The target was a nucleoside-diphosphate sugar epimerase from Chloroflexota.

Target sequence: MRVLVIGGSGYVGKLVLPTLAQRHRLRIFDVQPPADPDWEHIGGSVDDVDALLRAAEGMEAVLYMAMGAKDFSTSAGLTTNFDVNVKGVYLALYAAHQRGITHAVYTSSMSVYADLEQRYFPDEEITPDASDLYGLTKRCGEEVCRAATRAWGMSVNALRLCFPTADDEWRATTRHATPTLATAADDVARALLAALDYCAGYQAFMISGDYQGKFMNMAKAKRLLGWEPLARPAQ

Starting minibinder sequence: MSTKKERKEKVKEAFELYDELHDVFGDELEKSPDLLKFDYKVNKHRSAFHQNIGMSDEQMDKELDELIEELEKVIEKRKKEQ

All structures and effects reported here were predicted by modelling, and none was verified by measurement.

## Mutant 1

The swaps p.Asp23Arg and p.Arg46Glu reversed two charges on the binder. Asp23, in helix 1, had formed a salt bridge with target Arg175, while Arg46, in helix 3, had paired with target Glu169 and hydrogen-bonded to target Thr173. The mutant merited a look because it impaired predicted binding. Each new residue faced a like charge, suggesting repulsion, and the starting design remained the current lead.

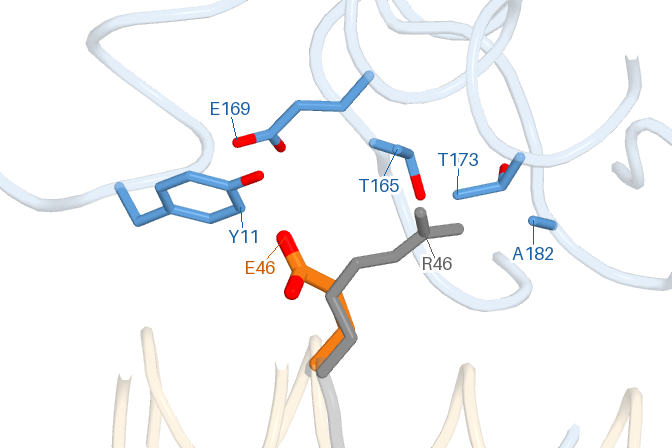
The p.Arg46Glu swap near target Glu169 and Thr173, with the old side chain gray, the new one orange and target residues blue. Each close-up shows one of several predicted models, with close polar atoms joined by dashes; the text goes by what most predictions agree on, which may be fewer bonds.

## Mutant 2

Here p.Arg46Ser replaced the partner of target Glu169, and p.Gln51Trp replaced a loop residue resting on target Tyr11. Together they made predicted binding much weaker. Trp51 reached target Tyr11, Val12 and Pro164, but Ser46 held no stable contact. The added surface apparently could not offset the lost salt bridge.

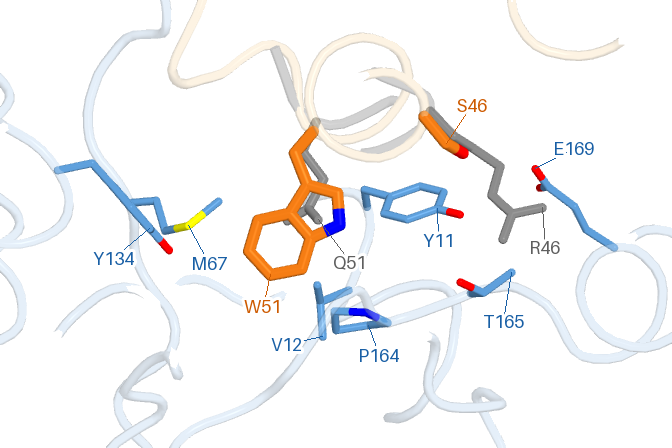
The p.Gln51Trp and p.Arg46Ser swaps near target Tyr11, Val12, Pro164 and Glu169.

## Mutant 3

The swap p.Tyr18Gln altered a helix 1 residue that grazed target Thr178 and Pro179, and p.Ser47Arg a helix 3 residue lying against target Phe163. With these, affinity was expected to decrease sharply. The binder could not be placed reliably, so its contacts offered no explanation, although arginine may have been too bulky beside Phe163.

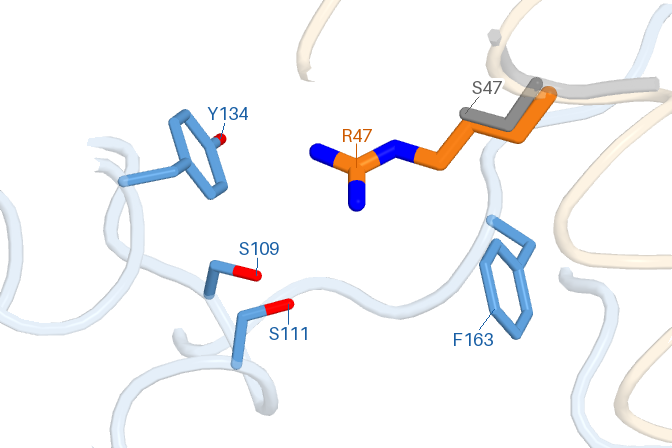
The p.Ser47Arg swap, laid onto the earlier design's pose, near target Tyr134 and Phe163.

## Mutant 4

This mutant combined p.Lys37Asn and p.His50Leu in helix 3. Lys37 had touched target Glu117 and Gln118; His50 had rested on target Tyr11 and hydrogen-bonded to target Glu169. Its predicted affinity came out far behind that of the current lead. Asn37 retained only Glu117, and Leu50 only Tyr11. Leucine's side chain cannot hydrogen-bond, which may have contributed.

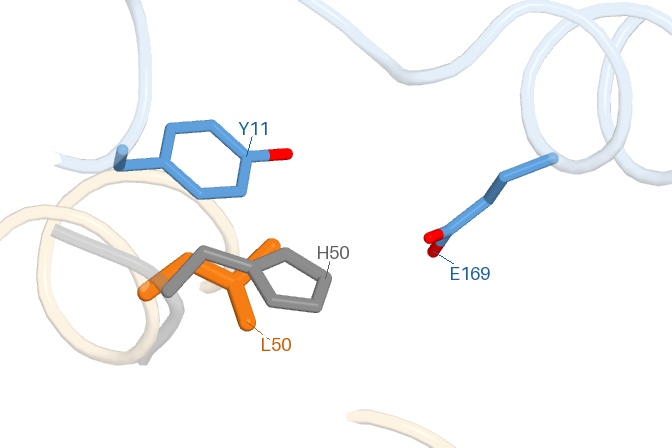
The p.His50Leu swap near target Tyr11 and Glu169.

## Mutant 5

The swaps p.Ser47Ala and p.His50Asn changed the serine against target Phe163 and the histidine contacting target Tyr11 and Glu169. Predicted binding went up. Ala47 stayed against Phe163, while Asn50 hydrogen-bonded to both Tyr11 and Glu169. A small nonpolar group beside the aromatic ring and an amide between polar partners both plausibly helped. This mutant became the current lead.

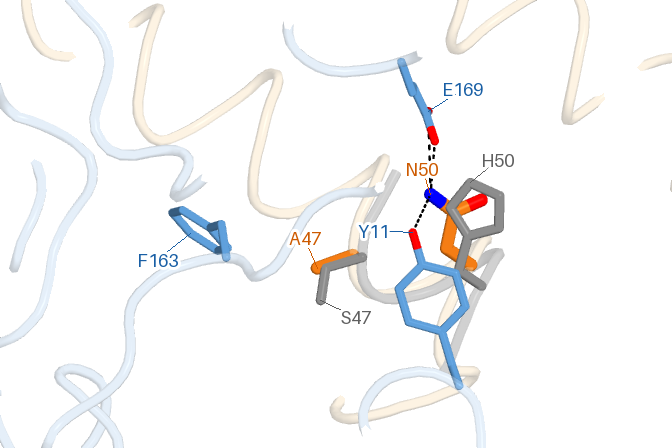
The p.His50Asn and p.Ser47Ala swaps near target Tyr11, Phe163 and Glu169.

## Mutant 6

Next, p.Asn50Ser shortened the residue bonded to target Tyr11 and Glu169, and p.Asn52Leu replaced a loop residue touching target Lys70. The pair was of interest because it severely impaired modelled binding. No dependable binding arrangement emerged, leaving the cause uncertain. Serine may have been too short to span the partners of Asn50.

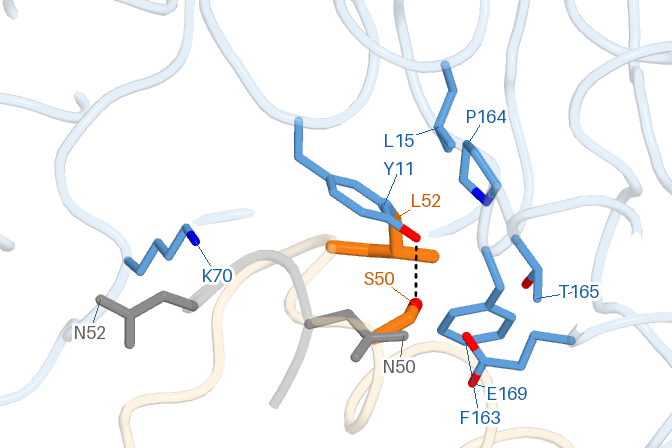
The p.Asn50Ser and p.Asn52Leu swaps near target Tyr11, Lys70 and Glu169.

## Mutant 7

The swap p.Tyr40Leu removed a helix 3 ring nestled among target Leu116, Glu117, Phe163 and Leu181, and p.Asn50Met removed the amide bonded to target Tyr11 and Glu169. They made predicted binding much weaker. Leu40 reached only Glu117, and Met50 touched Tyr11 without hydrogen bonding. Poorer filling of the hydrophobic patch and the lost polar bonds were both possible causes.

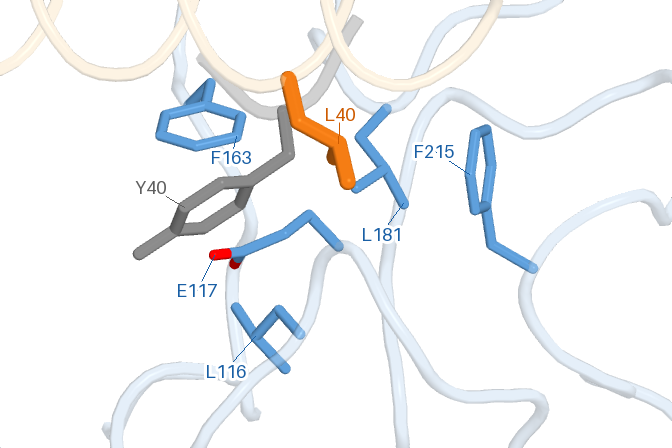
The p.Tyr40Leu swap near target Leu116, Glu117, Phe163 and Leu181.

## Mutant 8

Here p.Glu30Ser shortened a helix 2 residue lying against target Pro179 and Lys214, and p.Arg46Asp replaced the arginine contacting target Thr165, Glu169 and Thr173. Affinity was expected to fall steeply. Ser30 only brushed its neighbours, and binder Asn50 lost its hydrogen bond to target Tyr11. Asp46 put negative charge beside Glu169, probably repelling it.

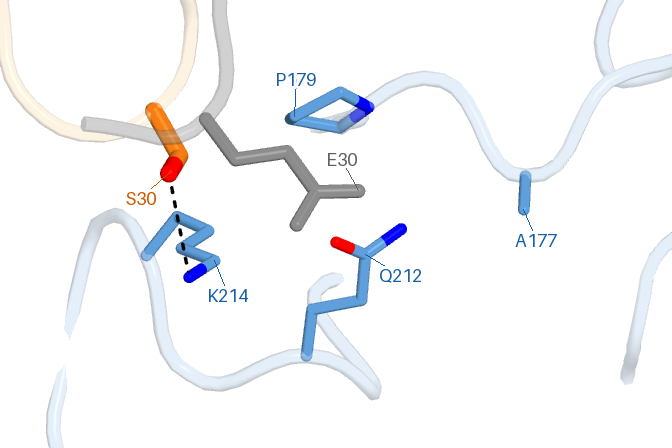
The p.Glu30Ser swap near target Pro179 and Lys214.

## Mutant 9

This mutant carried p.Phe15Met, in helix 1 against target Thr173, and p.Lys44Glu, in helix 3 against target Phe163. In predicted affinity it finished far behind the current lead. Both new residues kept the same partners, so the contacts did not explain the loss.

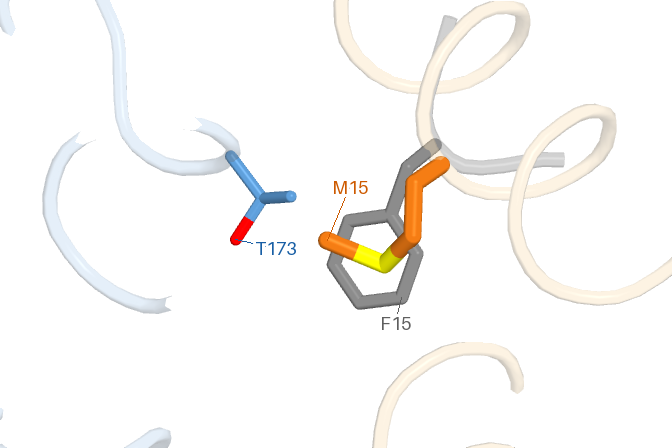
The p.Phe15Met swap near target Thr173.

## Mutant 10

The swap p.Tyr40Arg replaced the ring on the target's Leu116, Glu117, Phe163 and Leu181 patch, while p.Arg46Lys changed the partner of target Glu169 and Thr173. Modelled binding went down greatly. Arg40 gained a salt bridge with Glu117 but lost Leu181, and Lys46 engaged only target Thr165. Positive charge alone apparently could not replace arginine's reach and hydrogen-bonding geometry, and a charged residue at position 40 may have suited the largely nonpolar patch poorly.

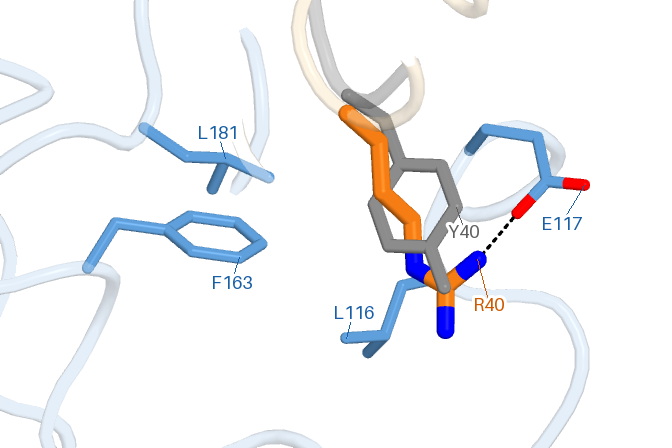
The p.Tyr40Arg swap near target Leu116, Glu117, Phe163 and Leu181.

## Mutant 11

In the binder's loop, p.Ile53Gln replaced a residue resting on target Met67 and Tyr134, and p.Gly54Glu one that skimmed target Lys70 and Phe72. The pair was notable because it left predicted binding about the same. Gln53 made only faint contact, while Glu54 lay against Phe72 and Tyr134 but near the like charge of target Asp132. Gains and losses may have cancelled, and neither swap was kept.

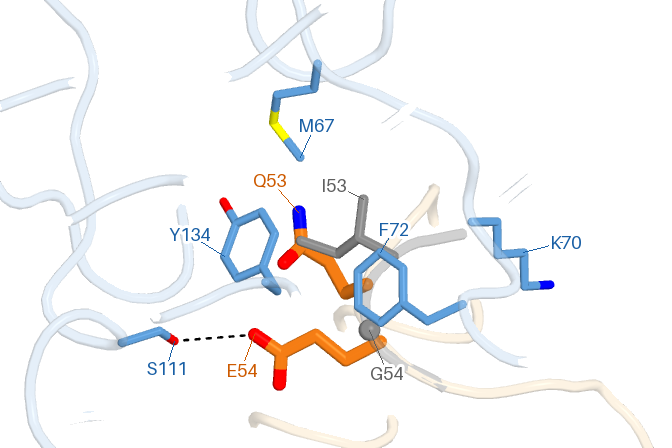
The p.Ile53Gln and p.Gly54Glu swaps near target Met67, Phe72 and Tyr134.

## Mutant 12

The swaps p.Asp19Leu and p.Asp23Gln neutralised two helix 1 acids. In the current lead, Asp19 formed a salt bridge with target Arg175, and Asp23 grazed target His176. The swaps made predicted binding weaker. Leu19 leaned on target Thr173 and Arg175, and Gln23 found no lasting partner. Nonpolar contact was probably a poor substitute for charge pairing.

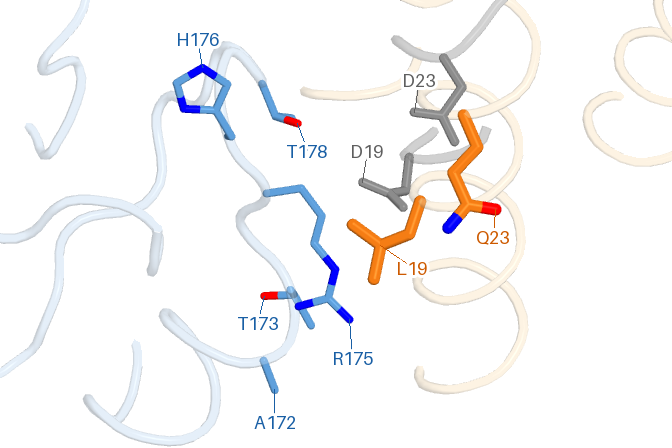
The p.Asp19Leu and p.Asp23Gln swaps near target Thr173, Arg175 and His176.

## Mutant 13

Here p.Glu30Phe replaced the residue against target Pro179 and Lys214, and p.Asn43Arg a helix 3 residue against target Phe163. Affinity was expected to drop substantially. Phe30 traded Lys214 for target Thr178, and Arg43 hydrogen-bonded to target Thr173, Thr174 and Thr180. However, binder Arg46 lost its bond to Thr173, and binder Asn50 its bond to target Tyr11. The long arginine may have displaced established interactions.

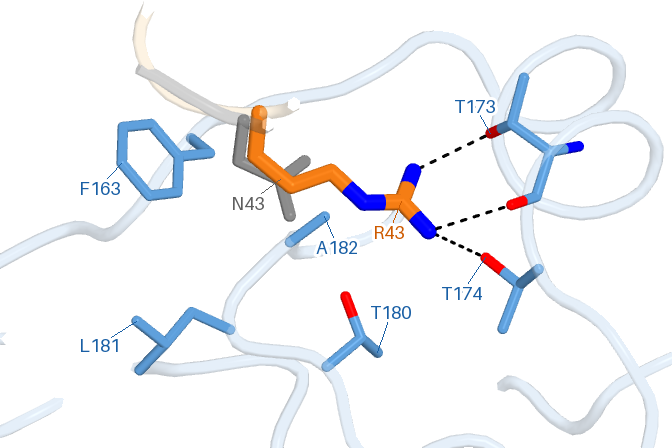
The p.Asn43Arg swap near target Phe163, Thr173, Thr174 and Thr180.

## Mutant 14

This mutant paired p.His22Asn, in helix 1 against target Ala177 and Thr178, with p.Asn43Leu, beside target Phe163. Its predicted affinity came out ahead of the current lead's. Leu43 fitted against target Phe163, Leu181 and Ala182, a nonpolar surface that probably suited it. Asn22 hydrogen-bonded to Thr178 and touched target His176, and binder Asp23 regained its salt bridge with target Arg175. Both swaps were carried forward.

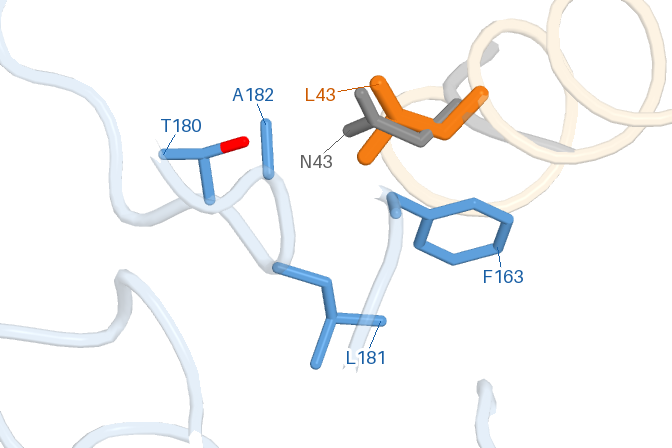
The p.Asn43Leu swap near target Phe163, Leu181 and Ala182.

## Mutant 15

The swap p.Asn22Gln lengthened the amide contacting target His176 and Thr178, and p.Leu29Ile reshaped a helix 2 residue that only skimmed Thr178. Predicted binding went up. Gln22 kept the same partners, while Ile29 settled against Thr178, suggesting a closer fit. Farther away, the backbone of binder Ala48 gained a hydrogen bond to target Lys70. Both swaps were kept.

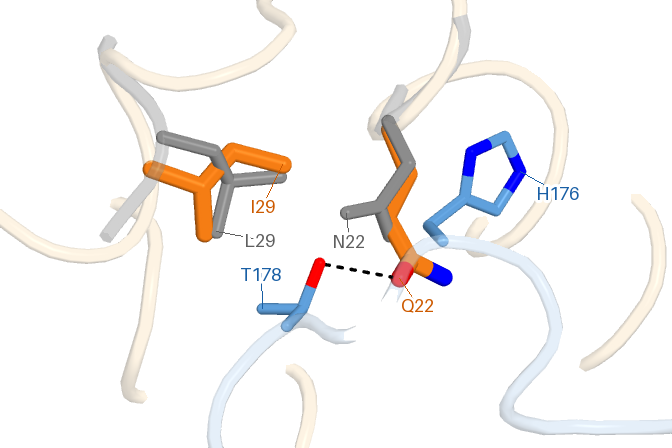
The p.Asn22Gln and p.Leu29Ile swaps near target His176 and Thr178.

## Final design and target preferences

Mutant 15 was the best design overall, with a confidently modelled interface and far better predicted binding than the start. It carried p.His22Gln, p.Leu29Ile, p.Asn43Leu, p.Ser47Ala and p.His50Asn.

Final sequence: MSTKKERKEKVKEAFELYDELQDVFGDEIEKSPDLLKFDYKVLKHRAAFNQNIGMSDEQMDKELDELIEELEKVIEKRKKEQ

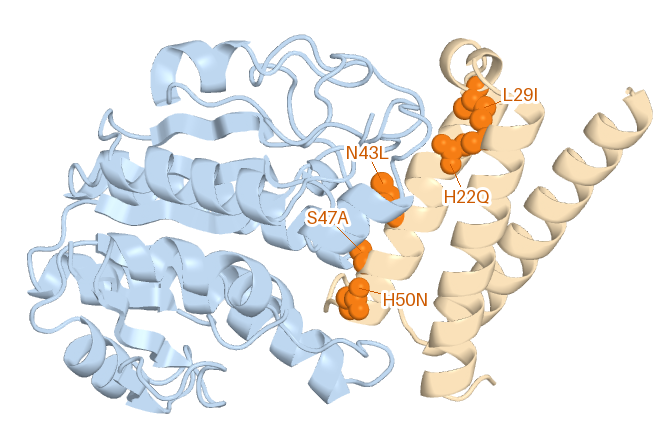
The final complex, with the target pale blue, the binder pale orange and side chains differing from the start as orange spheres.

Because swaps were always tested in pairs, preferences at single positions remained inferences. On helix 3, the predictions favored a nonpolar cluster around target Phe163: aromatic Tyr40, aliphatic Leu43 and small Ala47, with the first two also covering target Leu181. Nearby, binder Asp39 hydrogen-bonded to target Thr180 and the Leu181 backbone, though it was never varied. The predictions also favored arginine at position 46, opposite target Glu169, and asparagine at 50, against target Tyr11, although the hydrogen bonds of Asn50 did not persist in the final model.

On helices 1 and 2, the predictions favored acids at 19 and 23 facing target Arg175, an amide at 22 and isoleucine at 29 against target Thr178, and retention of Glu30 beside target Pro179 and Lys214. They disfavored like charges opposite target Arg175 or Glu169, arginine at binder positions 40, 43 or 47, leucine at 40, nonpolar or very short side chains at 50, and every tested replacement of Arg46, even lysine.